User: Which surface does this minibinder cover? Its target is a 4-vinyl reductase 4VR domain-containing protein from Methanomethylovorans.

Target: MVRDLYMFSRGDEKALVVWFSITYQTDIGAEANINSTFNEMGVKLKFAYLDNTEPDGKGKYVLFTEIKEENQIDAINKKLNSIQGVTEIDSGVSRNRMIQTIDFPLNFLGERAVIARSKTFVNILKIIRENVIQPDGLLLLSGLKGGRGAAKYVMSIIKVDKSNFMDILRELFLASGWGKLEMDFDRFTCNGKVIVRDSFIADAYGSSDLPVCGYMSGFIAGYMTEIMGYTFQVREVSCKSTGNTVCEHIVSPVPDDVKLEHIMKEEMR

Starting binder: MRKSITDEEMDRRDSKIITSYLFENLPPEGLAVLKEALRINGGYLSEDQLADLMVTGEIEVTDKDGNIVRLTPEKVKQ

The two are predicted to dock like this:
């Protein structure tokens, strides 16, 4: 259920935590032989990721393992180097048993990304809310930029159209850990409703007199505006922080947009 | 020419979304400042101008003579 991005290996304290970063040619079975090598040598795998995403014939396999003795590392590296298709190996001991420390920096949706606890982010939002006249407008504006950027990136990778844009938005929220999003959108009226369950903002914020997820409202608005080529506003009307079970956002066309009637007839068909 | 105009047009759309939000959510004194700022600045306010309004309740605009004018609730109330 929960995907933990482990920072520490919590296995055998007497074992060394050893990482391996392996580059290999795809399509020739190197991955299976890498796994067999570790298994044959009795190496316990604790965490790993394998990335064959790019179509350039190069794969990357990063593993965090437990090894009983440091002198085994050279023997393991020697066997890994003999595997057909393996082009580069690097390895090291994680003295403090930390994992997730290999391959820097992180990217998400084509941009440099960072990891923070949700409360760290939400404490920034609380300080903003306490010190400005219209905090939700600022959060809306920052979200618009994020949503536009995300939409542009996704459109550069896959076809986005009226049949899949809502599912993609739901998946973006899941992949980012933001919440469980469901959207209902009437293409005829250009009005919609977005439900966000387990919003990281509302959950970390705690109780509030007013909805607190304005950044998400902005993100949804920027996402939809970029994909549809028509301007939307989004407003959170119900929030988990105000005592509700979920966060609810209302999507509507911008009232000042030119020839709203014309746009509703053409762009949503 | 359309490529460069496209990014600028999207920034203008973002500013219009924020302006629309503020029309719906500012109290009367803030709304008066917003309206006067729009009037002086030719119907458009930049994101930086809107952010200033949202942070401080005040806004700087450039009038027709090129002068920088800072609008406050008190000044507009006159």
């Amino acid at each position: 259920m929960v995907r933990d991005l482990y920072m520490f290996s919590r296995g055998d304290e007497k074992a060394l935590v050893v990482w391996f970063s392996i580059t290999y040619q795809t399509d020739i079975g190197a991955e299976a032989n890498i796994n067999s090598t570790f298994n044959e040598m009795g190496v316990k795998l604790k965490f790993a990721y394998l990335d064959n995403t790019e179509p350039d014939g190069k794969g990357k396999y990063v593993l965090f393992t437990e090894i009983k003795e440091e002198n085994q590392i050279d023997a393991i590296n020697k066997k890994l180097n003999s595997i057909q298709g393996v082009t580069e190996i690097d390895s090291g001991v994680s003295r403090n048993r930390m994992i997730q420390t290999i391959d820097f920096p992180l990217n998400f949706l084509g941009e440099r990304a960072v990891i923070a606890r949700s409360k760290t982010f939400v404490n920034i939002l609380k300080i903003i809310r306490e010190n400005v006249i219209q905090p939700d407008g600022l959060l809306l504006l920052s979200g618009l930029k994020g949503g536009r950027g995300a939409a542009k990136y996704v459109m550069s990778i896959i076809k986005v159209d009226k049949s899949n844009f809502m599912d993609i938005l739901r998946e973006l929220f899941l992949a980012s850990g933001w919440g469980k999003l469901e959207m209902d959108f009437d293409r005829f009226t250009c009005n919609g409703k977005v439900i966000v369950r387990d919003s990281f903002i509302a959950d970390a914020y705690g109780s509030s007199d007013l909805p607190v997820c304005g950044y998400m409202s902005g993100f949804i608005a920027g996402y939809m505006t970029e994909i549809m080529g028509y301007t939307f506003q989004v407003r959170e009307v119900s929030c988990k922080s105000t005592g509700n079970t979920v966060c609810e956002h209302i999507v509507s066309p911008v009232p000042d947009d030119v020839k709203l009637e014309h746009i509703m007839k053409e762009e949503m068909r | 020419m359309r490529k460069s105009i496209t990014d600028e047009e999207m920034d203008r759309r973002d500013s219009k979304i924020i302006t629309s939000y503020l029309f719906e959510n500012l109290p009367p004194e803030g709304l008066a400042v917003l309206k006067e700022a729009l009037r002086i600045n030719g119907g458009y306010l930049s994101e930086d101008q809107l952010a200033d309004l949202m942070v401080t309740g005040e806004i700087e605009v450039t009038d027709k003579d090129g002068n920088i004018v800072r609008l406050t609730p008190e000044k507009v109330k006159q």

Advisor: It covers a largely helical surface. Binder helix 1 lies across the target's hydrophobic L140, L141 and L144 and forms salt bridges with K145, R148 and K152. Helix 3 meets the target loop from V132 to Q134. All structures and outcomes here are computational estimates, with nothing measured.

User: What happens with the binder mutations I18→R and V55→A?

Advisor: The mutant ranks far worse. In the starting design, I18 on helix 1 nestles among target L140, L141 and L144, while V55 on helix 3 meets V132 and L138. The mutant cannot be placed reliably, so its contacts are unknown, though burying a charge among leucines is plausibly costly. The starting design remains the current lead.

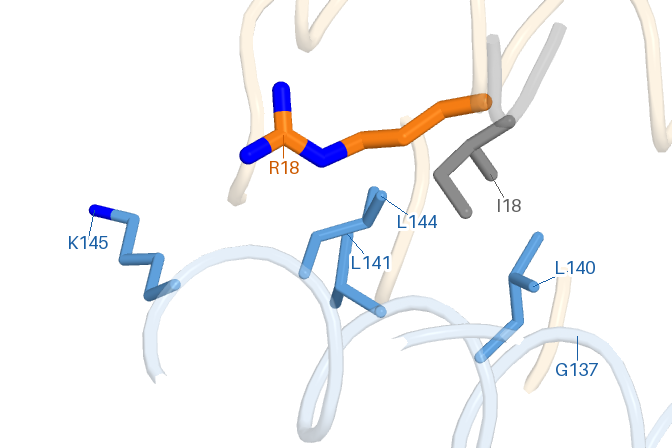
Binder I18→R, with the old side chain gray, the new one orange, and target residues including L140, L141 and L144 blue. Here and below, any dashes link polar atoms that lie close in one sampled model; the description keeps to bonds found in a majority of the models.

User: What about D14→L?

Advisor: Predicted binding is stronger, making this the current lead. On helix 1, aspartate touches target L144 and pairs with K145 and R148; leucine keeps only L144. Binder D11 also loses its salt bridge to K145, while D7 gains one to R148. A nonpolar group beside L144 seems worth more than the charge pairs it replaces.

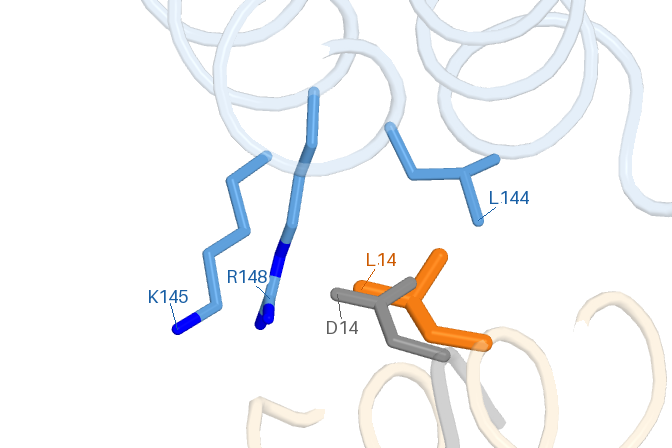
D14→L beside target L144, K145 and R148.

User: And Y21→L with M54→W?

Advisor: This is a far poorer predicted binder, and both mutations are dropped. Binder Y21 normally covers target D136, G137 and L140, while M54 fits against Q134, G137 and L138 and makes backbone hydrogen bonds with I133 and Q134. No dependable arrangement emerges for the mutant. Tryptophan may be too bulky or leucine too short, but their effects cannot be separated.

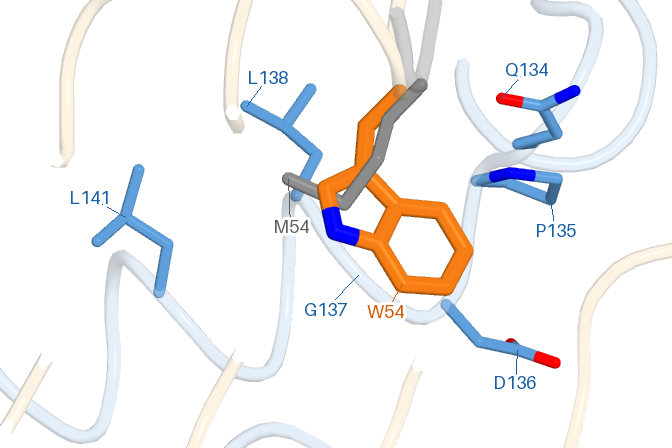
M54→W near target Q134, G137 and L138.

User: How do I17→Q and S20→N fare?

Advisor: They rank worse, so the current lead stands. Both sit on helix 1, where asparagine preserves serine's hydrogen bond to target Q233. Glutamine retains isoleucine's contacts with L144 and T231, but exchanges packing against F232 for hydrogen bonds to its backbone and to T225. Those bonds may not repay the cost of stripping water from an amide.

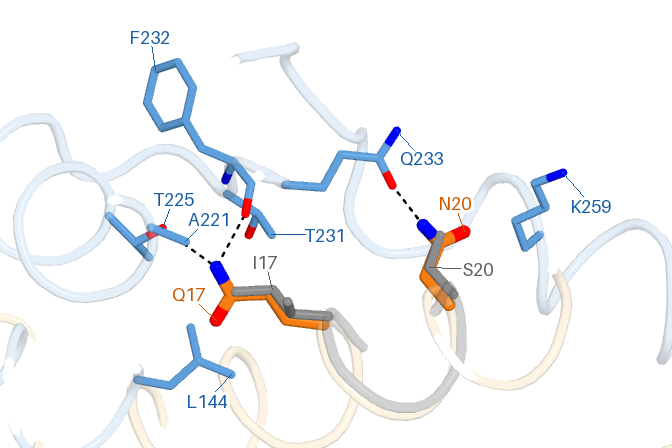
I17→Q and S20→N with target L144, T225, F232 and Q233.

User: What do L14→F and S20→L do?

Advisor: Together they are predicted to stabilize the complex, and both enter the current lead. Where L14 reaches only target L144, phenylalanine also meets K145, R148 and G222. Binder position 20 trades its hydrogen bond to Q233 for hydrophobic contact with V254 and I263. Binder S4 and I5 also gain hydrogen bonds to E226 and R148, respectively, though D11 loses its salt bridge to R148. Either mutation could supply the benefit.

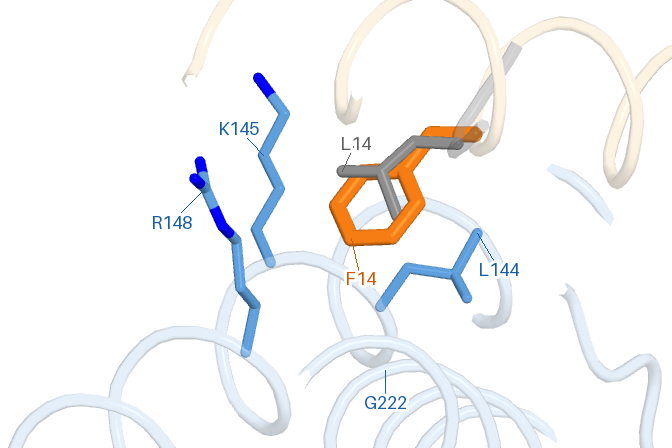
L14→F among target L144, K145, R148 and G222.

User: What about R13→P with T56→R?

Advisor: Predicted binding is weaker, so neither is kept. Binder R13 hydrogen bonds to the backbone of target G229; proline simply rests against T225 and T231 and may distort helix 1. The hydrogen bonds from binder S4 and I5 also disappear. On helix 3, position 56 only grazes target I133 with either side chain.

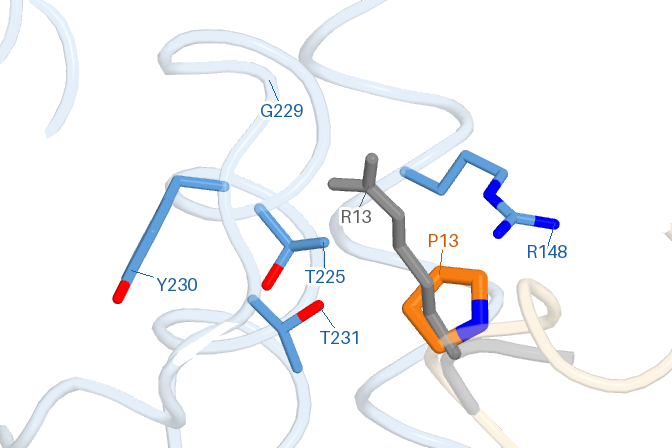
R13→P near target T225, G229 and T231.

User: And R13→G alone?

Advisor: It also ranks worse and is set aside. Glycine loses the bond to target G229 and scarcely reaches T231, and the binder's S4 and I5 bonds vanish again. The shared losses suggest that arginine helps secure this end of the binder, although glycine and proline are also both poor helix formers.

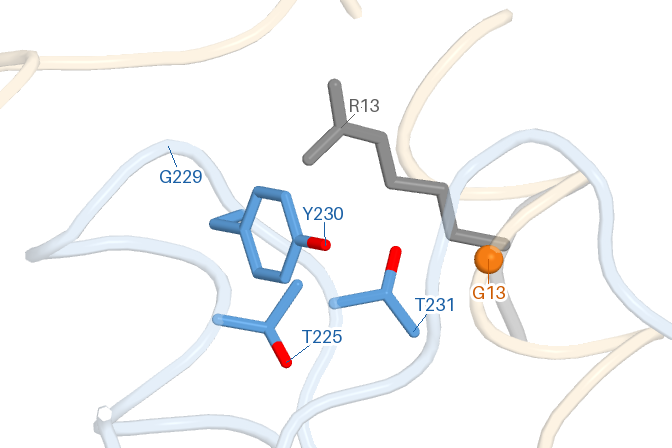
R13→G beside target G229, Y230 and T231.

User: How about F14→Y with I18→V?

Advisor: The ranking is about the same, and the current lead stays. Tyrosine keeps target L144 and K145 and adds L141, but loses R148 and G222. The shorter valine holds only L141, releasing L140 and L144. New contacts from binder I5 to T225 and E226 may offset these losses.

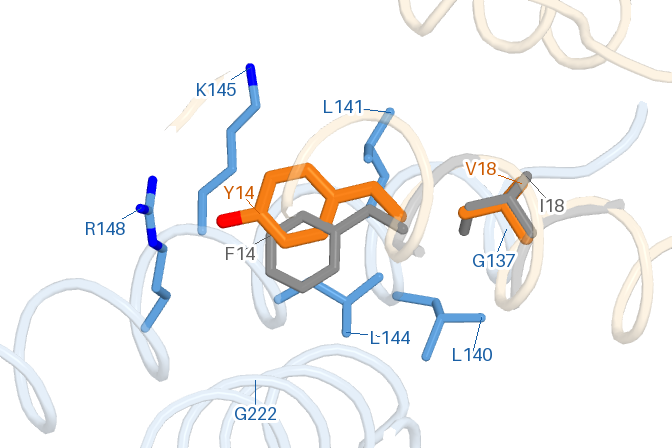
F14→Y and I18→V with target L140, L141, L144 and K145.

User: What comes of M10→Y and G57→Y?

Advisor: They are predicted to diminish binding greatly and are dropped. On helix 1, M10 lies against target R148, T225 and E226; tyrosine loses T225 while hydrogen bonding to E226. In a binder loop, Y57 makes fuller contact with target I133 than glycine does. Elsewhere, binder I5 loses its bond to R148, and L22 leaves Q134. Either ring might shift the binder unfavorably despite adding local contacts.

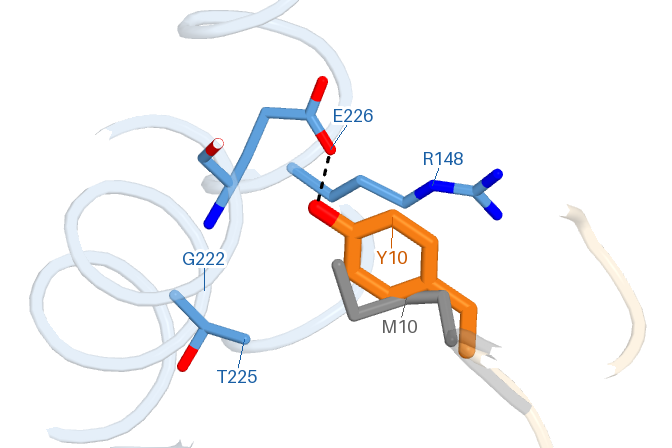
M10→Y among target R148, G222, T225 and E226.

User: What does R2→I do?

Advisor: Predicted binding is essentially unchanged, so R2 stays. In the binder's opening loop, arginine lies against target M228 and G229, whereas isoleucine just brushes M155. The arginine's contacts appear dispensable.

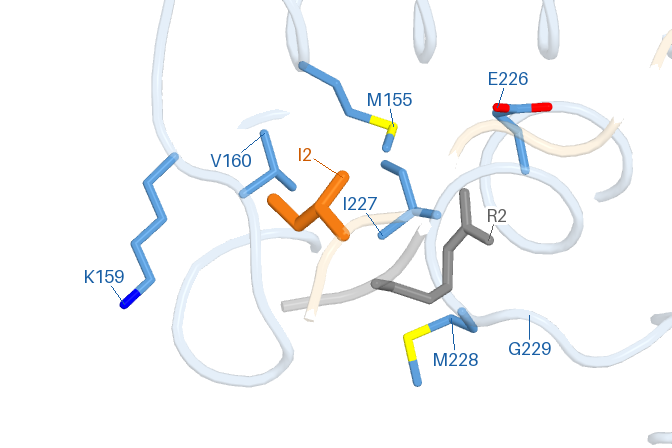
R2→I near target M155, M228 and G229.

User: And R39→H?

Advisor: This mutant ranks about level with the current lead and does not replace it. On helix 2, either side chain only skims target M264, suggesting a peripheral position. Binder L20 loses I263 and F23 loses E267, without evident cost.

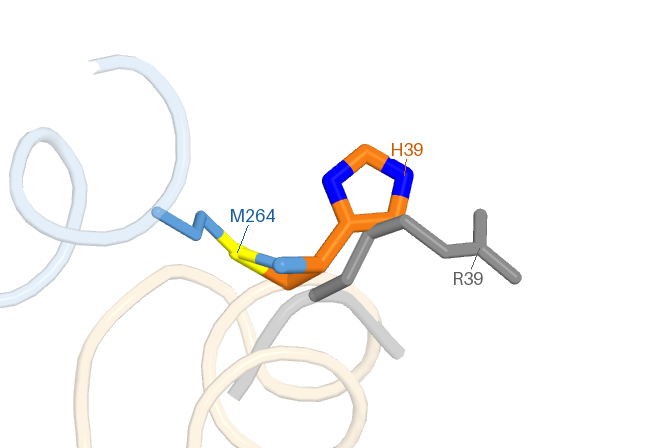
R39→H beside target M264.

User: What about R2→K with F14→Y?

Advisor: The result is a comparable predicted binder, and neither mutation is adopted. Lysine gives up target M228 and G229 for a faint touch on M155. Tyrosine keeps L144 and K145 but again loses R148 and G222, suggesting that those extra phenylalanine contacts are not essential.

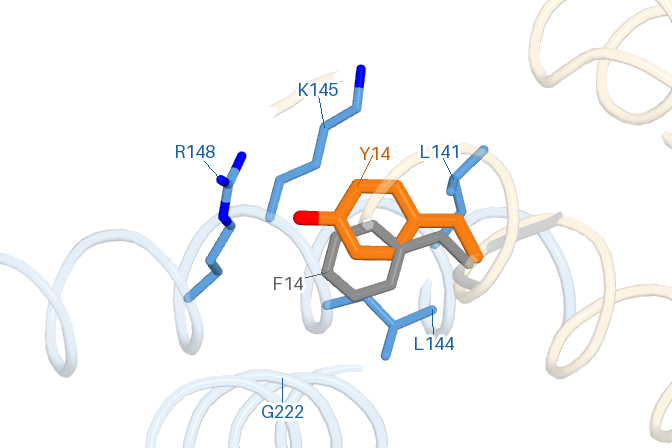
F14→Y with target L144, K145, R148 and G222.

User: How does V55→A fare alone?

Advisor: It leaves the ranking about where it is, and V55 stays. Alanine loses target L138 but keeps V132 and gains a backbone hydrogen bond with I133. This tolerance points to I18→R as the likelier cause of the earlier large drop, although the surrounding sequence now differs.

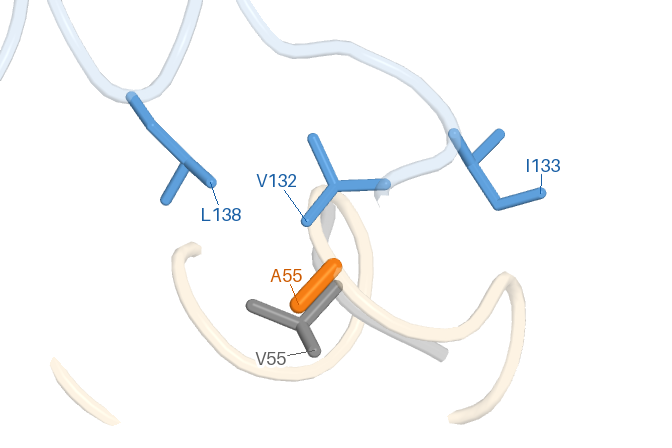
V55→A beside target V132, I133 and L138.

User: And R2→I with K16→Y?

Advisor: Predicted stability of the complex hardly changes, so the current lead holds. I2 makes no lasting target contact. On helix 1, K16 touches target V254 and L260 and hydrogen bonds to the V258 backbone, while tyrosine retains only L260. The contacts do not explain why these losses cost so little.

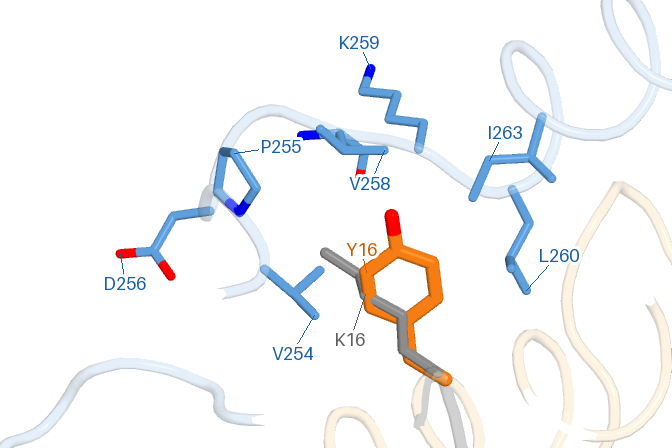
K16→Y near target V254, V258 and L260.

User: What happens with G30→Y and E47→T?

Advisor: The pair is predicted to boost binding and joins the current lead. On helix 2, G30 has no persistent partner, whereas tyrosine reaches target I133. On helix 3, threonine keeps glutamate's contact with L141 but gives up its salt bridge to K145. Binder Y21 also gains Q134, K35 pairs with E267, and V55 forms a backbone hydrogen bond with I133. Fuller coverage of the target loop may explain the gain, but neither mutation is tested alone.

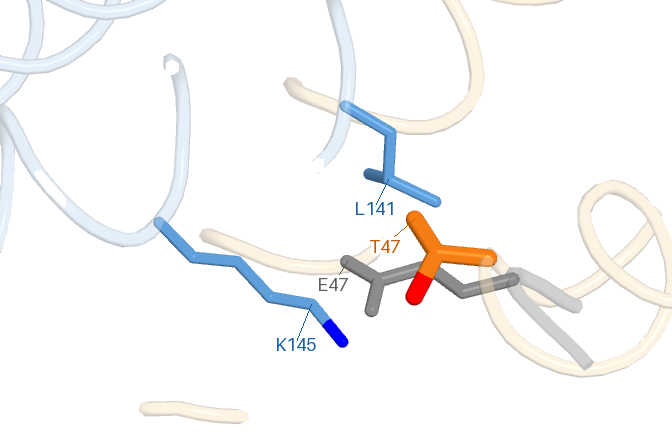
E47→T beside target L141 and K145.

User: Which design ranks best overall?

Advisor: That latest mutant, which ranks far better than the start and differs from it by D14→F, S20→L, G30→Y and E47→T.

Final binder: MRKSITDEEMDRRFSKIITLYLFENLPPEYLAVLKEALRINGGYLSTDQLADLMVTGEIEVTDKDGNIVRLTPEKVKQ

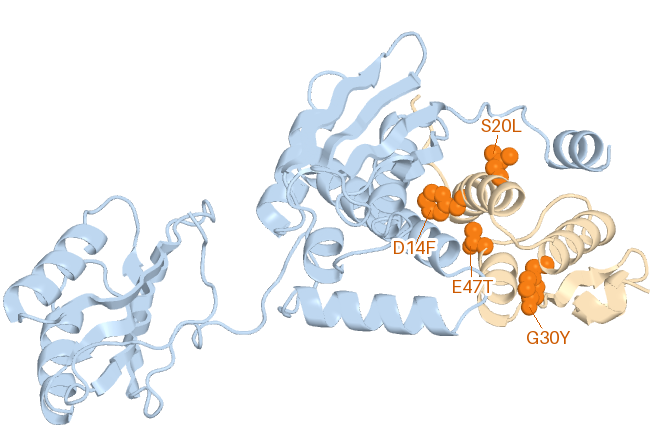
The final complex, with the target pale blue, the binder pale orange, and side chains that differ from the start as orange spheres.

User: So what does this target want from a binder?

Advisor: The predictions favor a hydrophobic face on helix 1, with a large nonpolar or aromatic residue at binder position 14 and aliphatic residues at 17 and 18 covering the target's leucine patch. Beside it, they support a flexible M10 against target T225 and E226, R13 bonding to the G229 backbone, and possibly L20 against V254. Around the target's I133 and Q134, the best design uses Y21, Y30, M54 and backbone hydrogen bonds from helix 3. Most of these preferences rest on paired mutations, so individual credit is uncertain.

Binder positions 2, 16, 39 and 55 tolerate the substitutions tried, and salt bridges from 14 and 47 appear unnecessary. The predictions argue against glycine or proline at 13 and, less certainly, against a charge at 18, a polar residue at 17, a smaller one at 21, or bulky rings at 10, 54 and 57.